The target is an HTH araC/xylS-type domain-containing protein from Bacilli: MLNKMNEVMHYIENHLIDNLDLDKKVPQITGESLSQFKKIFLFISNITLLEYIRKRRLTLAAYDLRERRMKVIDVAIKYRYSSPDSFTKAFYNFHQVTPSMVYEQNIQIKSFAPIFFKQQ

The starting binder is a nanobody, numbered sequentially along its chain: QVQLQESGGGLVQAGGSLRLSCTASGRTSSIGAMGWFRQAPGKDREFVAAIIFDTGYKDNAGSVKGRFTISRDNAKNTVYLQMNSLKPEDTAVYYCAARAIRSYDPSEVTIYWGQGTQVTVSS

Co-folded model of the target and the binder:
Amino acid sequence: MLNKMNEVMHYIENHLIDNLDLDKKVPQITGESLSQFKKIFLFISNITLLEYIRKRRLTLAAYDLRERRMKVIDVAIKYRYSSPDSFTKAFYNFHQVTPSMVYEQNIQIKSFAPIFFKQQ
Amino acid sequence: QVQLQESGGGLVQAGGSLRLSCTASGRTSSIGAMGWFRQAPGKDREFVAAIIFDTGYKDNAGSVKGRFTISRDNAKNTVYLQMNSLKPEDTAVYYCAARAIRSYDPSEVTIYWGQGTQVTVSS
């Protein structure tokens, strides 16, 4: 069980900027439906799979802004937001700063690490 | 640490009922959810049901929906699995699981497992 769940986590991590086809990929990897996987994920990780993906994307988006000096609109497109405004709202709710503020020195951003599962 | 002890397994005819119990001991204040998994011979462990302590949220696998019900006795650190309308395909070792409340590090997930209790459903 947990080894196949970790294969799904690797797929998600490697395709965060892509259109994740989890309805196809999760059954292919685990033999279980996406619905069943979401229930296991919520039980084990204490967050929903959708919330996990959002936090991962917003973490990487901050790196792209600060370390790669990418424009806010380009980062919003890269991480599949429908508009710069929706990206800015989600970014602020997670990081407690705006995307434009991240270019400034001494701005604190959050980091949400990838989740992988271990027994005991 | 946390120790889990299952009880209530056994042999039952198809269509019958069983009630499994799981009691947690040790550092039980660190537990944020408890649940049940099962493993049939030659198969991987599969999710059956869970209860989230803070919210009381309950969930079941689709294969047992309407037949199995999870419940909690807060005073005794015990969760129950009421299994009704049992089928031969429900035959498995049933494991209790507990998820620790994670502190700050979301990259580590700790699950405690019981030793399991055998449920056998005869035709």

All structures and binding effects described here are computed predictions, not measurements.

In the first trial, R102Q/I111F is predicted to weaken the association greatly relative to the starting design. Both positions lie in the binder's CDR3. R102 has no stable contact, while I111 rests against target I44 and hydrogen-bonds, backbone to backbone, with target Q120. A phenylalanine ring may crowd that spot, but the variant cannot be placed reliably on the target, so the cause is uncertain.

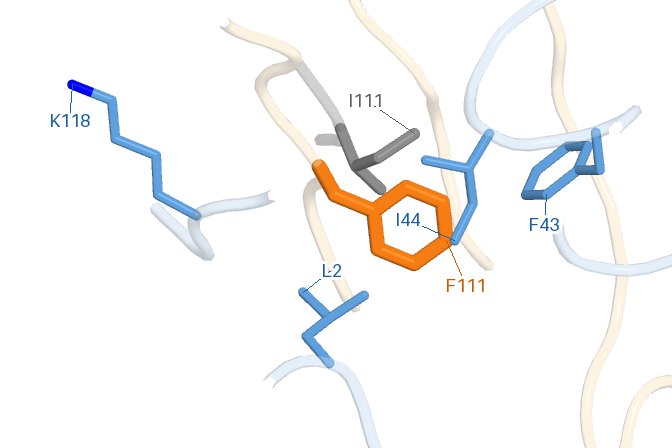
I111F near target L2, F43, I44 and K118, with the old side chain gray, the new one orange and target residues blue. Only one of the repeated predictions is pictured each time, with dashes for its possible hydrogen bonds; the description keeps to bonds found in a majority of the models.

With G35Y/D59N built in, the target is expected to find the binder a far looser partner. G35 in CDR1 grazes target F43, and D59 in CDR2 forms a salt bridge with target K39. No dependable complex emerges. Tyrosine adds bulk and asparagine removes the bridging charge, and either could be responsible.

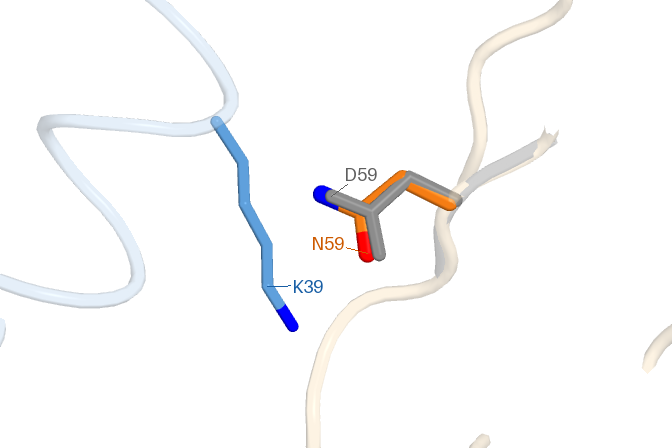
D59N beside target K39, with the variant laid onto the earlier design's pose.

M34Y/R99Q/P106I/E108P probably leaves the binder holding the target less tightly. In CDR3, R99 hydrogen-bonds to target N46 and the backbone of target F43. The shorter glutamine gives these up and bonds to the backbone of target I44. Binder position 34 still only brushes F43, and position 106 stays free. P108 gains packing against target F117 and K118, and its neighbors bond to target F116, but these gains apparently fall short of the losses.

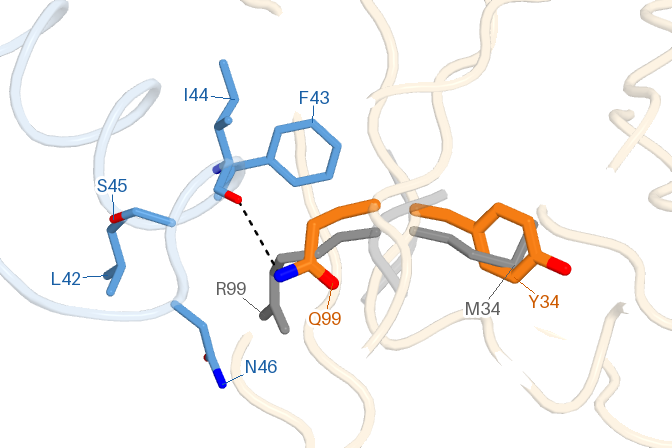
R99Q and M34Y near target F43, I44 and N46.

Modeling suggests that with A33I/V109L the binder loses much of its affinity. A33 in CDR1 lies against target F43, and V109 in CDR3 against target I44. Both changes enlarge a hydrophobic side chain already in contact, so crowding is plausible, though there is no trustworthy structure to check.

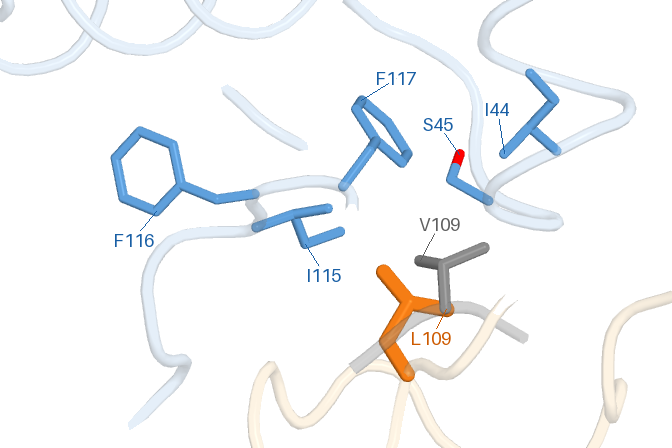
V109L near target I44, S45, I115 and F117.

In the A33G/P106D variant, the predicted bond with the target is stronger than in the starting design. Glycine nearly gives up the contact with target F43, and binder position 106 still has no steady partner. The gains come elsewhere: binder I52 meets target L42, R99 settles against target F43, and R102 reaches target I115. Removing a methyl group or a rigid proline may let the loops seat better. This variant becomes the working design.

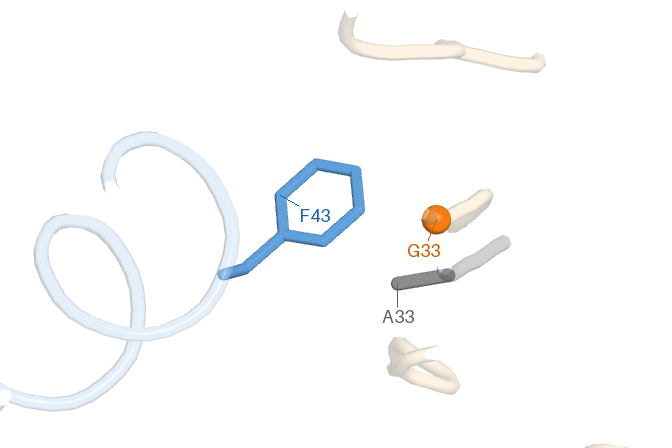
A33G beside target F43.

For I111V, predicted binding is preserved. Like isoleucine in the working design, valine touches target L2 and I44 and makes backbone hydrogen bonds with target K118 and Q120. Both side chains branch at the beta carbon, which suits strand pairing, and the extra carbon seems dispensable. The working design keeps I111.

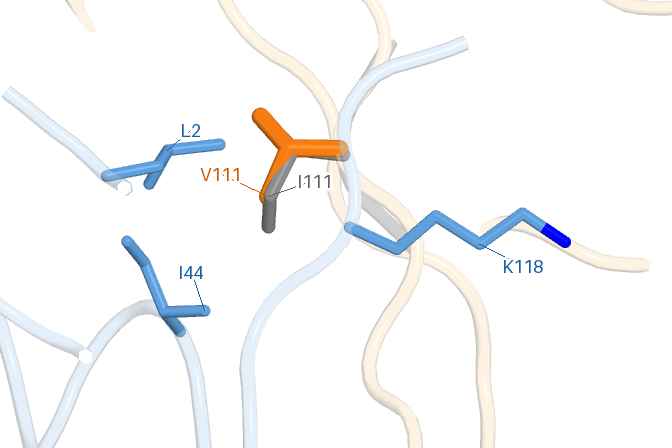
I111V near target L2, I44 and K118.

Relative to the working design, G35T/A50V/R99K/S107D sharply weakens the modeled association. Binder G35 and A50 are small residues facing target F43, and both grow. Lysine keeps the charge of R99 but lacks its branched hydrogen-bonding group, and aspartate adds charge where S107 pairs with the backbone of target F116. Without a credible complex, these effects cannot be separated.

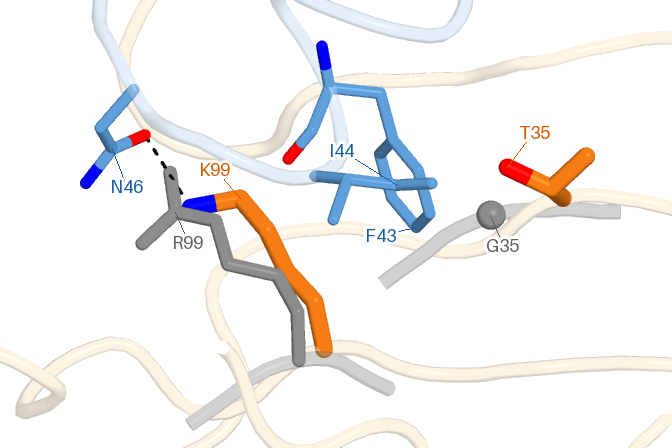
R99K and G35T near target F43, I44 and N46.

If G35E/I52Y is introduced, the target should find a much looser partner, according to the prediction. Glutamate puts a charge beside the ring of target F43, and tyrosine enlarges the CDR2 residue resting on target L42. Again the binder finds no convincing placement. Bulky, polar and charged replacements for G35 have all fared badly, always alongside other changes, which hints that little room exists there.

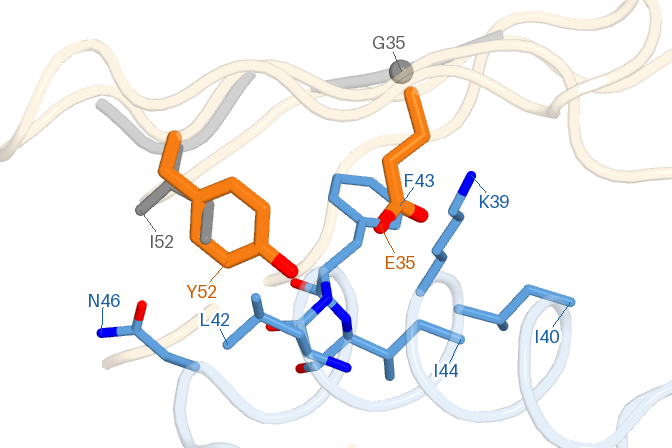
I52Y and G35E near target L42 and F43, with the variant laid onto the earlier design's pose.

Y104S is predicted to leave the binder holding the target about as tightly. The CDR3 tyrosine leans on target F94 and F112, whereas serine only skims target F112 and A113. That aromatic contact seems to contribute little. The working design retains Y104.

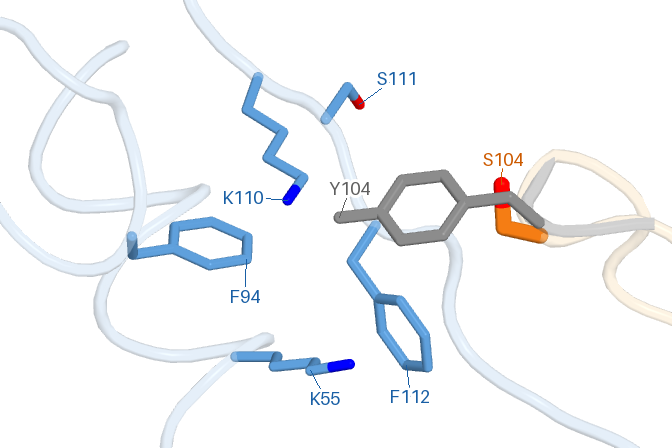
Y104S near target F94, S111 and F112.

Modeling suggests that with D105G/S107G/V109I/I111V the binder gains affinity. Binder I109 keeps valine's contacts with target I44 and F117 and its backbone bonds to target F116 and K118, and also reaches target S45 and I115. The other changed positions keep their contacts, although binder A97 slips off target F43. I111V was neutral alone, so fuller packing at 109 or added flexibility from the glycines is the likelier cause. All four changes enter the working design.

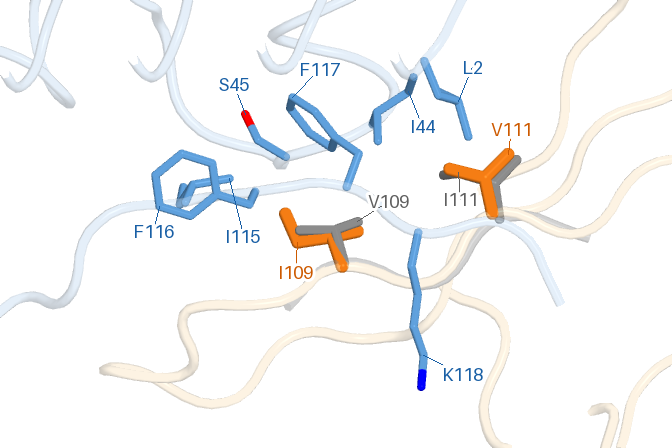
V109I and I111V near target L2, I44, S45, I115 and F117.

In the A100L variant, the computed bond is stronger than in the working design. Neither alanine nor leucine at this CDR3 position touches the target steadily. However, binder A97 returns to target F43, and R102 now lies against target S45 and hydrogen-bonds to its backbone. Leucine probably acts indirectly, by shaping the loop, and it is carried forward.

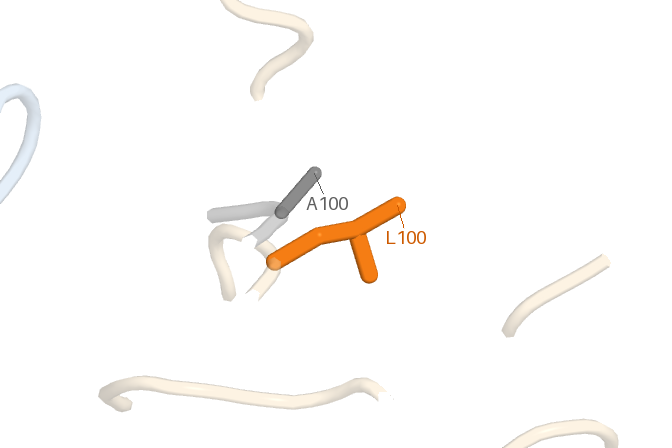
A100L, with no target residue close enough to be drawn.

For I52L/G105H/E108T/Y112L, predicted binding is greatly diminished. Threonine loses the salt bridge from binder E108 to target K118, histidine loses the light contacts of G105, and R102 leaves target S45. Binder L112 still touches target Q120, L52 adds target F43 to its contact with L42, and D54 and R99 find new hydrogen bonds. The lost charge pair and a shifted CDR3 may outweigh these additions.

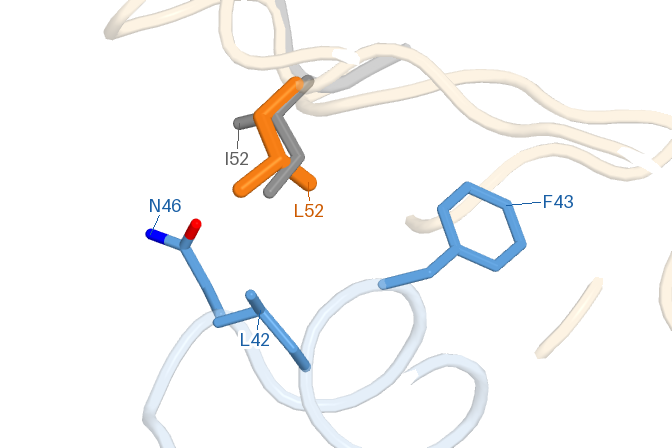
I52L near target L42, F43 and N46.

Relative to the working design, I109F weakens the predicted association. Phenylalanine touches the same target residues, I44, S45, I115 and F117, and keeps the backbone pairing, but binder R102 loses its hydrogen bond to target S45. The ring may fit this hydrophobic site less well than isoleucine and disturb the nearby loop.

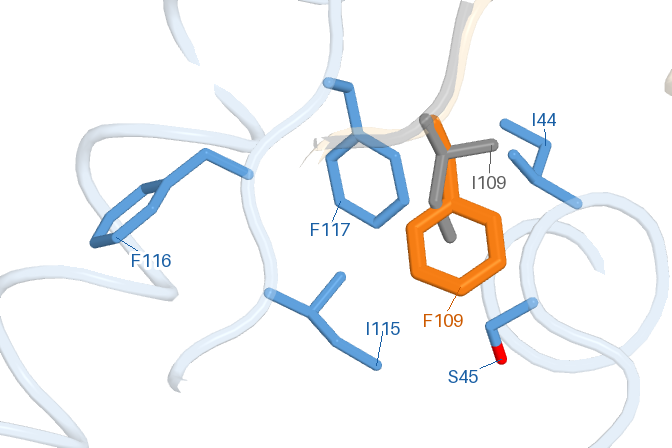
I109F near target I44, S45, I115 and F117.

With G33T/Y57F, the target is expected to find a far looser partner. Threonine makes no more contact with target F43 than glycine, and removing the hydroxyl of Y57 in CDR2 leaves its ring only grazing target L42. Binder I52 and D59 lose their packing against target L42 and K39, respectively. R99 shifts its backbone partner from target F43 to I44, and binder F47 meets F43. This looks like a reseating of the binder, which either change could cause.

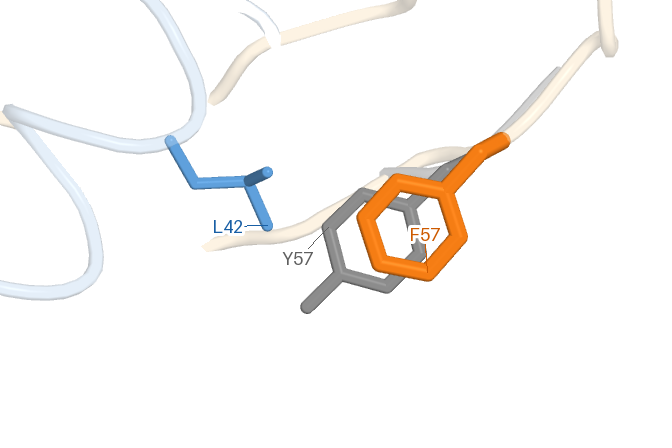
Y57F beside target L42.

G33A/Y104S/T110I/V111I probably leaves the binder gripping less tightly. Alanine regains contact with target F43, serine mostly withdraws from target F112, and I111 matches valine's contacts. Binder T110 touches target K118, Q119 and Q120, but isoleucine keeps only Q120. Since the swaps at 104 and 111 were neutral earlier, suspicion falls on the added methyl at 33 and the loss of a polar side chain at 110.

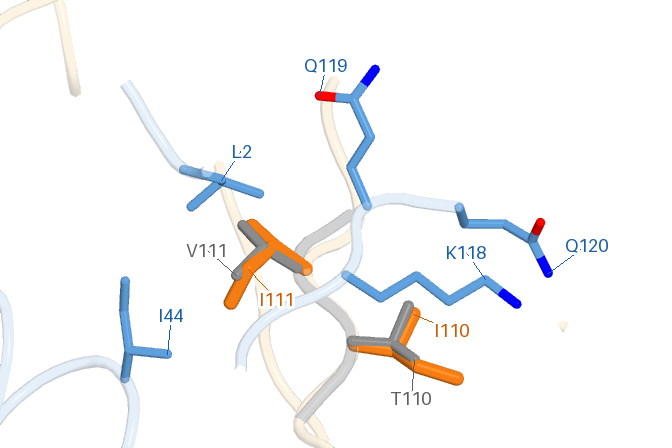
V111I and T110I near target I44, K118, Q119 and Q120.

Modeling suggests that with I51L/Y57I/I109L/V111L the binder loses affinity. L109 keeps isoleucine's contacts, but L111 trades target L2 for F43 and loses the backbone bonds to target K118 and Q120, perhaps because leucine lacks beta branching. In CDR2, L51 loses a faint contact with target F43, and I57 scarcely reaches target L42. The binder's D59 salt bridge and R102 hydrogen bond also disappear, and new bonds from D54 and Y104 apparently do not compensate.

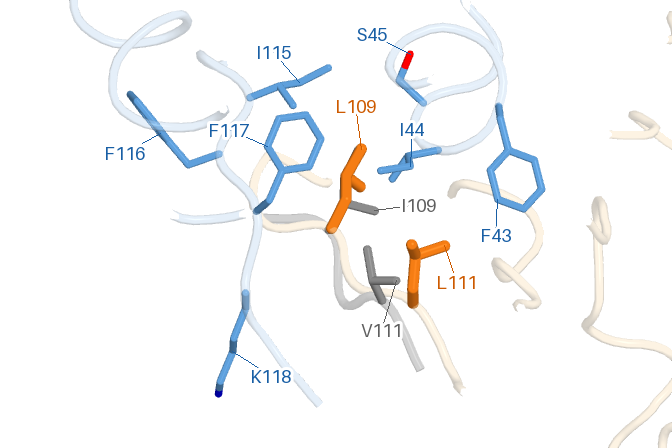
I109L and V111L near target F43, I44, F117 and K118.

The best design overall carries A33G/A100L/D105G/P106D/S107G/V109I/I111V and is predicted to bind far better than the start: QVQLQESGGGLVQAGGSLRLSCTASGRTSSIGGMGWFRQAPGKDREFVAAIIFDTGYKDNAGSVKGRFTISRDNAKNTVYLQMNSLKPEDTAVYYCAARLIRSYGDGEITVYWGQGTQVTVSS

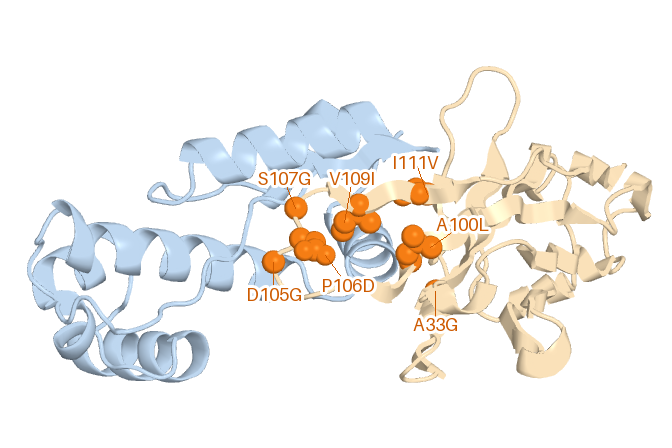
The whole final complex, with the target pale blue, the binder pale orange and the side chains that differ from the start as orange spheres.

Against this target, the predictions favor a binder that covers the hydrophobic helical patch from I40 to I44 while pairing CDR3 with the target's backbone from F116 to Q120. Around target F43, binder F37, A50 and A97 supply packing, and glycine appears best at 33 and 35. Binder I52 and Y57 cover target L42. Along the strand, beta-branched residues are favored: isoleucine at 109, threonine at 110, and valine or isoleucine at 111.

The favored polar contacts are binder D59 with target K39, E108 with target K118, R99 with target F43 and N46, and R102 with target S45, though none was changed alone. Leucine at binder position 100 helps without steady contact, while the ring at 104 appears optional. The predictions argue against added bulk facing target F43, aromatic rings at binder positions 109 and 111, and loss of the salt bridges or backbone pairing, with only the case at 109 resting on an isolated change.